# Nanobody mutations against the damage-inducible protein DinB

The target was the damage-inducible protein DinB from the Bacteroidota/Chlorobiota group.

Target sequence: MEKQLFIASRVREVLLNGHWIANTNYQEQLADISWEQAILKINNLNTIATLTYHINYYLKGLLAAFETGKLEINDKYSFDLPEITSKTDWDELRHDFIRNAERFADKIEQFDTEIFSQPFFDEKYGSYLRNMEGVIEHSYYHLGQIVLIKKIITQ

Starting nanobody, numbered sequentially along the chain: QVQLQESGGGLEQPGGSLRLSCATSGVSVIYNTVGWYRQAPGKQRELVATFSAAGRRKYADFVEGRFTISRDNAKNTVYLQMNGLRPEDTAVYYCHAEASSIFSGEPRHYWGQGTQVTVSS

This is the structural model for those sequences.
């Protein structure tokens, strides 16, 4: 299987439709979360809404970088969730997340296999392959947090 | 804890050769930029060679093809093969690692203690 097909499949697996690694995915976990639950703060933990925004920040930023050739992601802004005060606000974030997940997987699927050994915009970030695997790994890391929080708030 | 341990320095004659080693722990030589800097007395520390996180090699102009950077991924070790040594290569050579990630805010920098290279005149 070509790298672009394999990586795109792994991205869809964690974000949209897979069960093999975590027995769940982001789309499934977010589908039945109300906006009140999404912003519910448990101790010093990030909320589900903040974690959703955080992953979406990278999806959007990387999509933009693939289009423009300029990487403008800065981690210090990745938790800057705009205030959610309504069901509409949460629905917009959730739908934006799903849309970006689909676009991101589609974009990677279109990559030439040769890109994966190339520098990821700046040599200091390593290869495309390392960073695309990083997106998948980083997404699973935070999926675990979302699942745990969800269990706590729905017991 | 991150540790960078240099070895292989010493005294050599002009035209001679030395091989420096940097054994690393707590940071991967595959996934980070690792390389060599040098500092002669009274001078600023200057880049000698790097092996980037993307797998690219870079050399300072003064190297003039005499030095080769390499790595052993299994041993998590970076080498500097120094051939055609000159008196002006006399310096303390430092191993350096830079850990940069789009998923974190600020790059992290790590330095070894240095190893002395002396080339007699």
């Amino acid at each position: 299987m070509e790298k672009q097909l394999f990586i795109a499949s792994r991205v869809r697996e964690v974000l949209l439709n897979g069960h093999w690694i975590a027995n769940t995915n982001y789309q499934e976990q977010l589908a039945d979360i109300s906006w009140e639950q999404a912003i519910l703060k448990i101790n010093n933990l990030n909320t589900i809404a903040t974690l959703t925004y955080h992953i979406n920040y990278y999806l959007k930023g990387l999509l933009a970088a693939f289009e423009t050739g300029k990487l403008e992601i800065n981690d210090k802004y990745s938790f800057d969730l705009p205030e959610i005060t309504s069901k509409t606000d949460w629905d917009e974030l959730r739908h934006d997340f799903i849309r970006n997940a689909e676009r991101f997987a589609d974009k990677i699927e279109q990559f030439d296999t040769e890109i994966f050994s190339q520098p990821f915009f700046d040599e200091k970030y390593g290869s495309y392959l390392r960073n695309m695997e990083g997106v998948i790994e980083h997404s699973y890391y935070h999926l675990g947090q979302i699942v745990l929080i969800k269990k706590i708030i729905t017991q | 804890q991150v540790q960078l341990q240099e070895s292989g320095g010493g005294l050599e004659q002009p035209g001679g050769s030395l091989r420096l080693s940097c054994a690393t722990s707590g940071v991967s030589v595959i996934y980070n930029t690792v390389g060599w800097y040098r500092q002669a007395p009274g001078k600023q520390r200057e880049l000698v060679a790097t092996f980037s996180a993307a797998g690219r090699r870079k050399y300072a102009d003064f190297v003039e093809g005499r030095f080769t950077i390499s790595r052993d991924n299994a041993k998590n070790t970076v080498y500097l093969q120094m051939n055609g040594l000159r008196p002006e290569d006399t310096a303390v050579y430092y191993c350096h690692a830079e850990a940069s990630s789009i998923f974190s805010g600020e790059p992290r920098h790590y330095w070894g203690q240095g190893t002395q290279v002396t080339v007699s005149s």

All structures and binding changes described here were predicted by computer, and none was measured in an experiment.

## Candidate 1: Glu98Gln

Glu98, in the nanobody's CDR3, only grazed the target's Lys124. Replacing it with glutamine left computed binding essentially unchanged, and the starting design remained the incumbent. Gln98 made the same marginal contact. Since the mutation removed a negative charge while preserving size, attraction to the lysine probably contributed little.

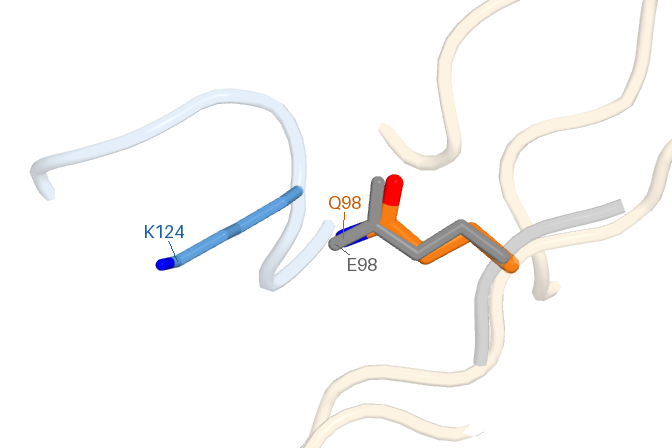
Glu98Gln beside the target's Lys124, with the old side chain in gray, the new one in orange and target residues in blue. Only one of the repeated predictions is pictured each time, with dashes for its possible hydrogen bonds; only those that persist from model to model count as bonds in the text.

## Candidate 2: Ser101Asp + Gly105Glu

In CDR3, Ser101 brushed the target's Tyr125 and Gly105 brushed its Asp75. With both made acidic, computed binding dropped sharply. Asp101 still hardly reached Tyr125, Glu105 lay against the target's Lys76, and the binder's Ile102 lost its backbone hydrogen bond to the target's Tyr58. Added negative charge near Asp75 or an altered loop shape may have been costly, but the two mutations could not be separated.

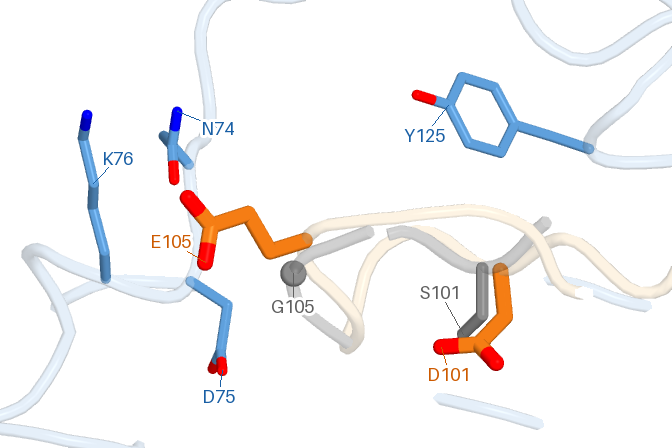
Gly105Glu and Ser101Asp with the target's Asn74, Asp75, Lys76 and Tyr125.

## Candidate 3: Arg56Tyr + Gly105Pro

Arg56 in CDR2 rested on the target's Pro119 and Glu123, forming a salt bridge with the latter, while Gly105 sat at the edge of the target's Asp75. Computed binding held steady, so the incumbent stayed. Tyr56 kept both neighbors without the salt bridge, and Pro105 settled against Asp75. The charge pair appeared dispensable, although the proline's closer contact might have offset its loss.

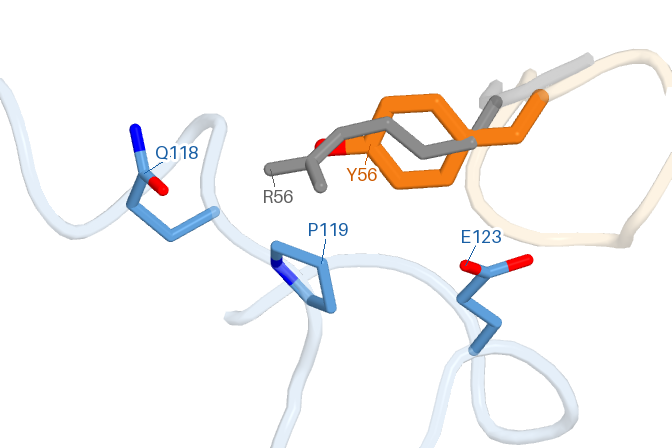
Arg56Tyr with the target's Gln118, Pro119 and Glu123.

## Candidate 4: Glu98Trp + Phe103Leu

Glu98 had only its faint contact with the target's Lys124, whereas Phe103 in CDR3 lay against Tyr58, Gly134, Val135 and His138, all on target helices. This pair sent computed binding far down. Trp98 pressed on Lys124, and Leu103 kept three partners but lost Val135. Leucine may have covered the patch less fully than a flat aromatic ring, though the bulky tryptophan could also have been responsible.

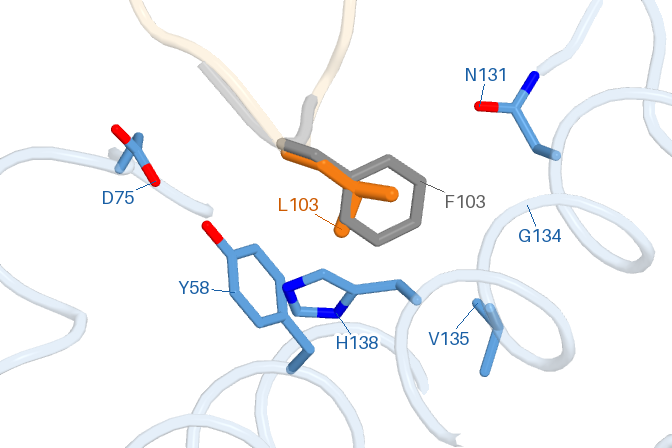
Phe103Leu among target residues including Tyr58, Gly134, Val135 and His138.

## Candidate 5: Arg56Asn + Ser100Ala

Arg56 contacted the target's Pro119 and was salt-bridged to its Glu123, and Ser100 in CDR3 sat against the target's Lys124 and Tyr125. Computed binding went up, and this candidate became the incumbent, carrying both mutations forward.

Asn56 gave up Pro119 and met Glu123 with a hydrogen bond instead of a salt bridge. Ala100 retained the serine's partners, and the binder's Glu98 now rested on Lys124. A short amide may have suited the glutamate, and a methyl group may have suited the nonpolar parts of the lysine and tyrosine. Neither mutation could be credited individually.

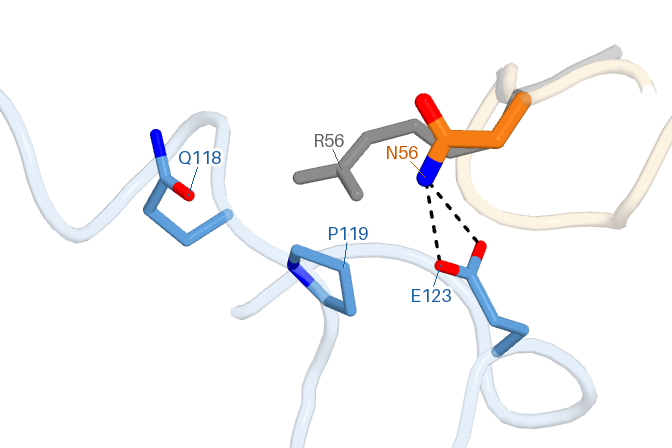
Arg56Asn with the target's Gln118, Pro119 and Glu123.

## Candidate 6: Phe103Pro

The binder's Phe103 spanned the target's Tyr58, Gly134, Val135 and His138. Proline in its place brought a steep fall in computed binding. The candidate could not be placed reliably on the target, so its contacts were unknown. Proline removes the aromatic surface and also restricts the backbone, and either effect could have undermined the tip of CDR3.

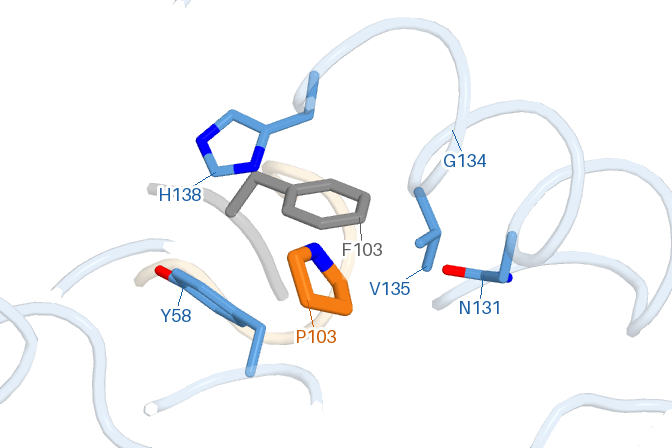
Phe103Pro, laid onto the earlier design's pose, with target residues including Tyr58, Gly134, Val135 and His138.

## Candidate 7: Ser52Asn + Ala100Phe

Ser52 in CDR2 sat against the target's Glu123 and hydrogen-bonded to it, while Ala100 touched the target's Lys124 and Tyr125. Enlarging both drove computed binding down heavily.

Asn52 preserved the serine's interactions, but Phe100 lost Tyr125. Along CDR2, Ala53 left Lys124, Ala54 lost its backbone hydrogen bond to Glu123, and Asn56 fitted less closely against that glutamate. A new salt bridge from the binder's Lys58 to Glu123 did not compensate. Extra bulk at either position probably displaced the loop.

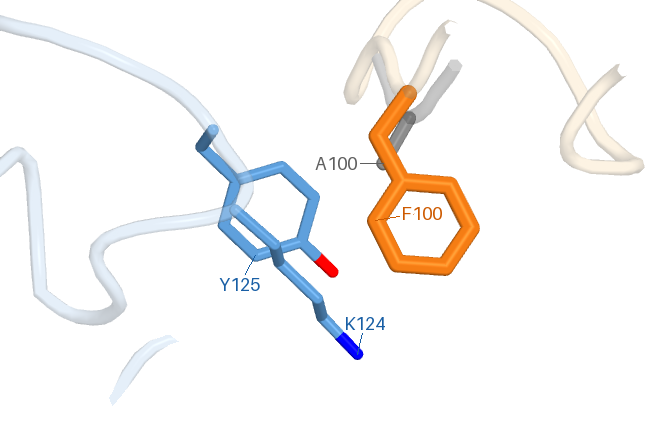
Ala100Phe beside the target's Lys124 and Tyr125.

## Candidate 8: Ala53Lys

Ala53 in CDR2 nestled against the target's Lys124. Computed binding went down by a wide margin when it became lysine. Lys53 contacted the target's Tyr125 and Gly126 instead. Elsewhere in the binder, Ala54 lost its backbone hydrogen bond to Glu123, Glu98 loosened from Lys124, and Ala100 parted from Tyr125. Losses in two loops suggested that the longer side chain did not fit, with repulsion between the lysines a possible extra cost.

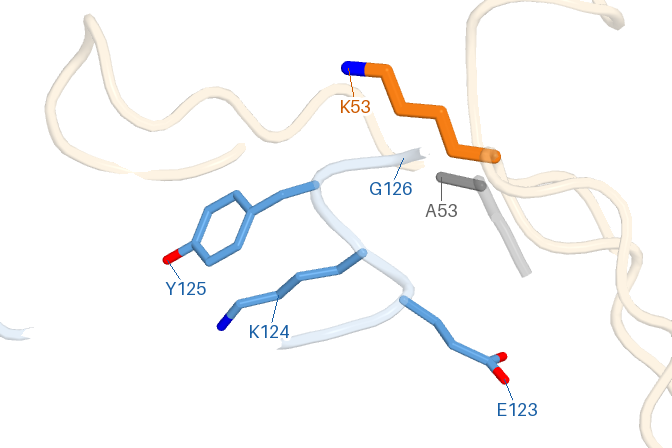
Ala53Lys with the target's Glu123, Lys124, Tyr125 and Gly126.

## Candidate 9: Ala54Thr

Ala54 in CDR2 touched the target's Pro119, Glu123 and Gly126, and its backbone hydrogen-bonded to that of Glu123. With threonine here, computed binding went down. Thr54 kept Pro119 and Gly126 but lost both interactions with Glu123, and the binder's Ala53 and Glu98 drew away from Lys124. A polar hydroxyl may have been poorly accommodated here, shifting the neighboring contacts.

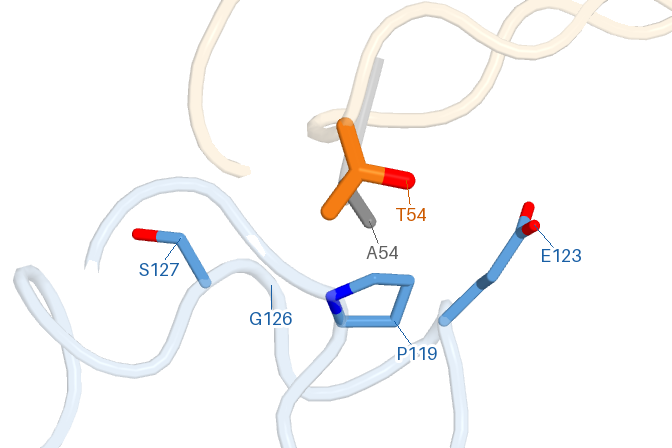
Ala54Thr with the target's Pro119, Glu123, Gly126 and Ser127.

## Candidate 10: Ala53Val + Phe103Trp

The binder's Ala53 leaned on the target's Lys124, and its Phe103 covered the target's Tyr58, Gly134, Val135 and His138. The result was a large decline in computed binding. Trp103 retained all four partners, but Val53 moved from Lys124 to Gly126. The binder's Ala54 lost Pro119, Gly126 and its backbone hydrogen bond to Glu123. Disruption concentrated in CDR2 pointed toward the valine, without clearing the tryptophan.

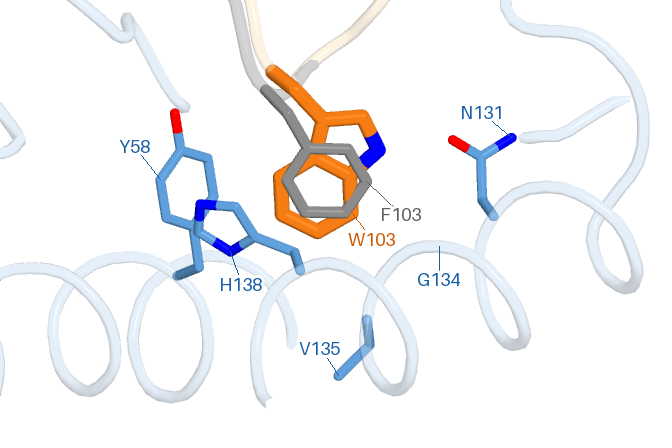
Phe103Trp among target residues including Tyr58, Gly134, Val135 and His138.

## Candidate 11: Tyr31Leu

Tyr31 in CDR1 lay against Arg130 on a target helix. Leucine raised computed binding, and the mutation joined Asn56 and Ala100 in the new incumbent. Leu31 touched the same arginine, so the contacts did not explain the gain. One possibility was that a smaller aliphatic group fitted the arginine's hydrocarbon stem more comfortably than the ring had.

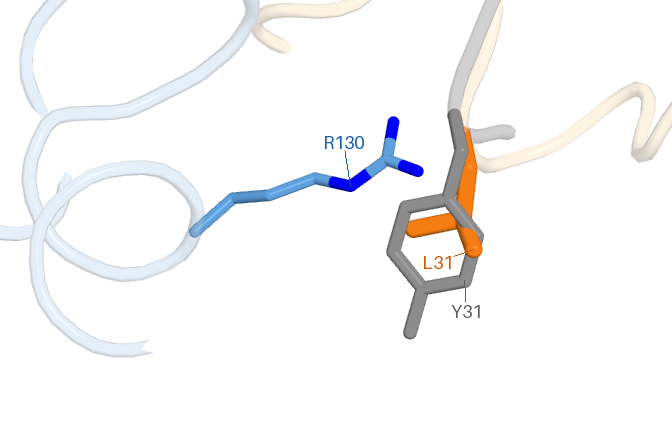
Tyr31Leu beside the target's Arg130.

## Candidate 12: Leu31Tyr + Ala100Ser

The binder's Leu31 contacted the target's Arg130, and its Ala100 contacted the target's Lys124 and Tyr125. Restoring both starting residues lowered computed binding, and the incumbent was kept. Tyr31 and Ser100 had the same partners as the residues they replaced. The decline agreed with the preference for leucine just seen, but left open whether alanine at position 100 helped in its own right.

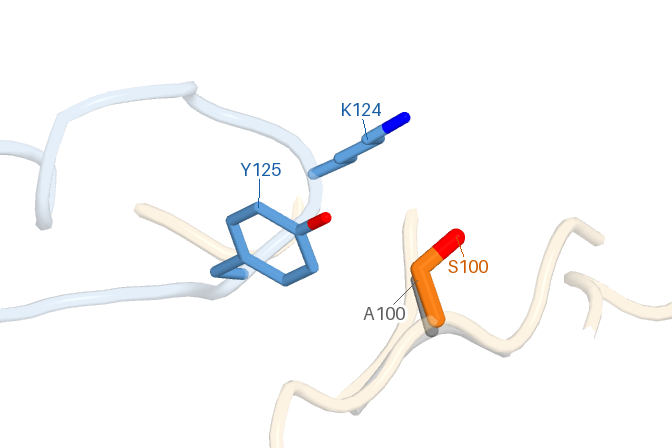
Ala100Ser beside the target's Lys124 and Tyr125.

## Candidate 13: Ser104Tyr

Ser104 in CDR3 made only glancing contact with the target's Asp75. Computed binding scarcely moved with tyrosine, and the mutation was not retained. Tyr104 was equally peripheral, suggesting that its ring had room but little to grip. The binder's Ile102 lost its backbone hydrogen bond to the target's Tyr58, so losing that bond was unlikely to explain the steep decline of candidate 2 by itself.

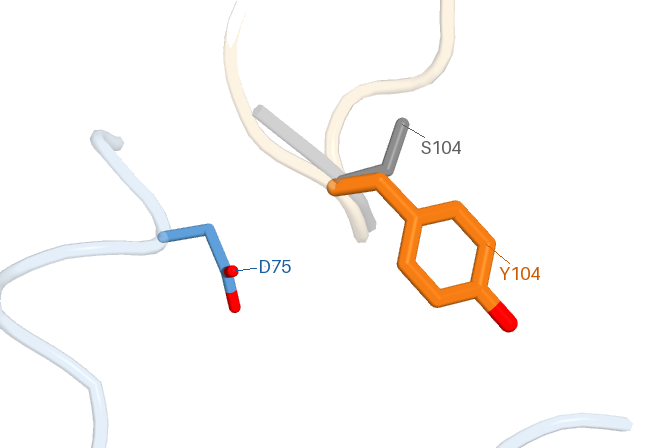
Ser104Tyr near the target's Asp75.

## Candidate 14: Ala53Val

The binder's Ala53, seated against the target's Lys124, was now changed to valine alone. Down went computed binding, and by a large amount. Val53 again exchanged Lys124 for the target's Gly126, while the binder's Ala54 lost its own contact with that glycine. Both a charged and a nonpolar replacement had now proved costly, making limited space the likeliest explanation. Valine could also have accounted for the decline of candidate 10, leaving Trp103 unresolved.

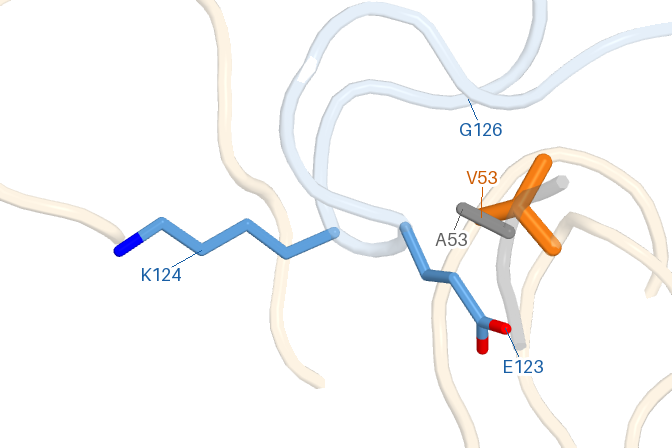
Ala53Val with the target's Glu123, Lys124 and Gly126.

## Candidate 15: Ser101Thr

Ser101 in CDR3 just skimmed the target's Tyr125. Threonine, only a methyl group larger, took computed binding down. Thr101 made the same faint contact, so the contacts offered no explanation. Its branched side chain may have altered the loop that presents the binder's Ile102 and Phe103.

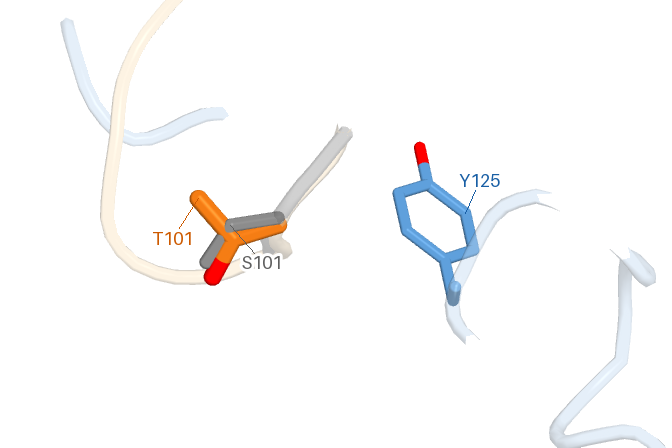
Ser101Thr near the target's Tyr125.

## Candidate 16: Ala54Val

The binder's Ala54 met the target's Pro119, Glu123 and Gly126, with a backbone hydrogen bond to Glu123. Valine left computed binding about level, and the incumbent stood. Val54 kept all three neighbors and added the target's Ser127, but the backbone bond disappeared and the binder's Asn56 sat less snugly on Glu123. Added nonpolar contact may have balanced those losses. Because valine and threonine have similar shapes, the earlier decline with threonine more plausibly reflected polarity than size.

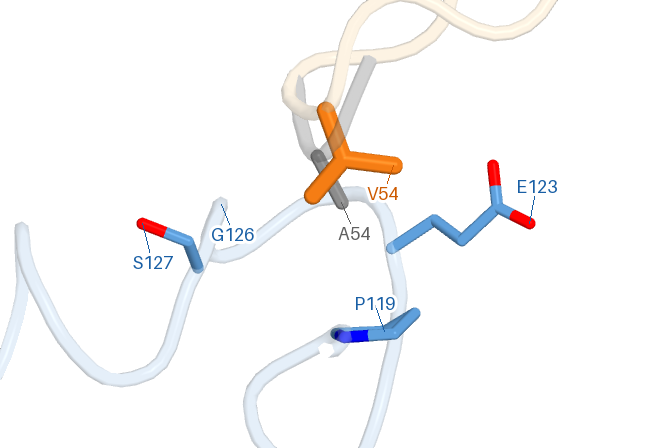
Ala54Val with the target's Pro119, Glu123, Gly126 and Ser127.

## The final design and what the target favors

The best design was candidate 11, which carried Tyr31Leu + Arg56Asn + Ser100Ala. Its computed binding was above that of the starting nanobody, and its interface was predicted with confidence.

Final sequence: QVQLQESGGGLEQPGGSLRLSCATSGVSVILNTVGWYRQAPGKQRELVATFSAAGNRKYADFVEGRFTISRDNAKNTVYLQMNGLRPEDTAVYYCHAEAASIFSGEPRHYWGQGTQVTVSS

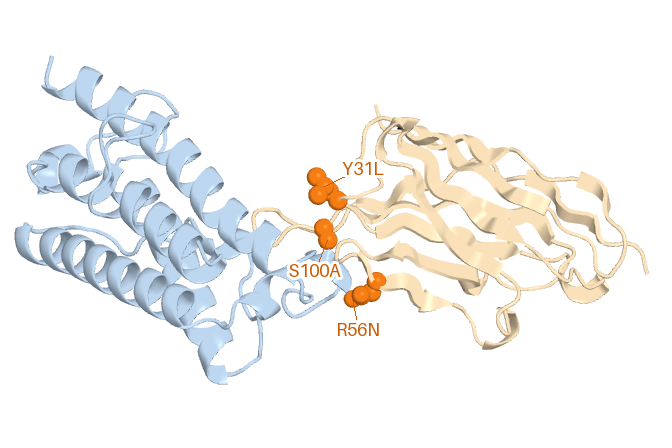
The whole final complex, with the target in pale blue, the binder in pale orange and the side chains that differ from the start as orange spheres.

The predictions favored compact side chains against the target's stretch from Pro119 to Gly126. The binder's Ser52 and Asn56 hydrogen-bonded to Glu123, and a salt bridge there was not required. Alanine was strongly preferred at binder position 53 over valine or lysine, while position 54 accepted nonpolar alanine or valine better than threonine. Ala100 fitted against the target's Lys124 and Tyr125, although its individual benefit was never isolated. In CDR1, leucine was favored over tyrosine against the target's Arg130.

CDR3 supplied the larger hydrophobic contacts. Ile102, never varied, touched the target's Leu62, Phe120 and Tyr125 and made a backbone hydrogen bond to its Tyr58. Phe103 covered the target's Tyr58, Gly134, Val135 and His138. Proline there was strongly disfavored, while leucine and tryptophan appeared only alongside other mutations. The predictions also favored serine over threonine at binder position 101, and argued against the acidic pair at 101 and 105 and against enlarging 52 and 100 together. Overall, they favored keeping the hydrophobic CDR3 tip intact and avoiding bulk where the binder approached Lys124 most closely.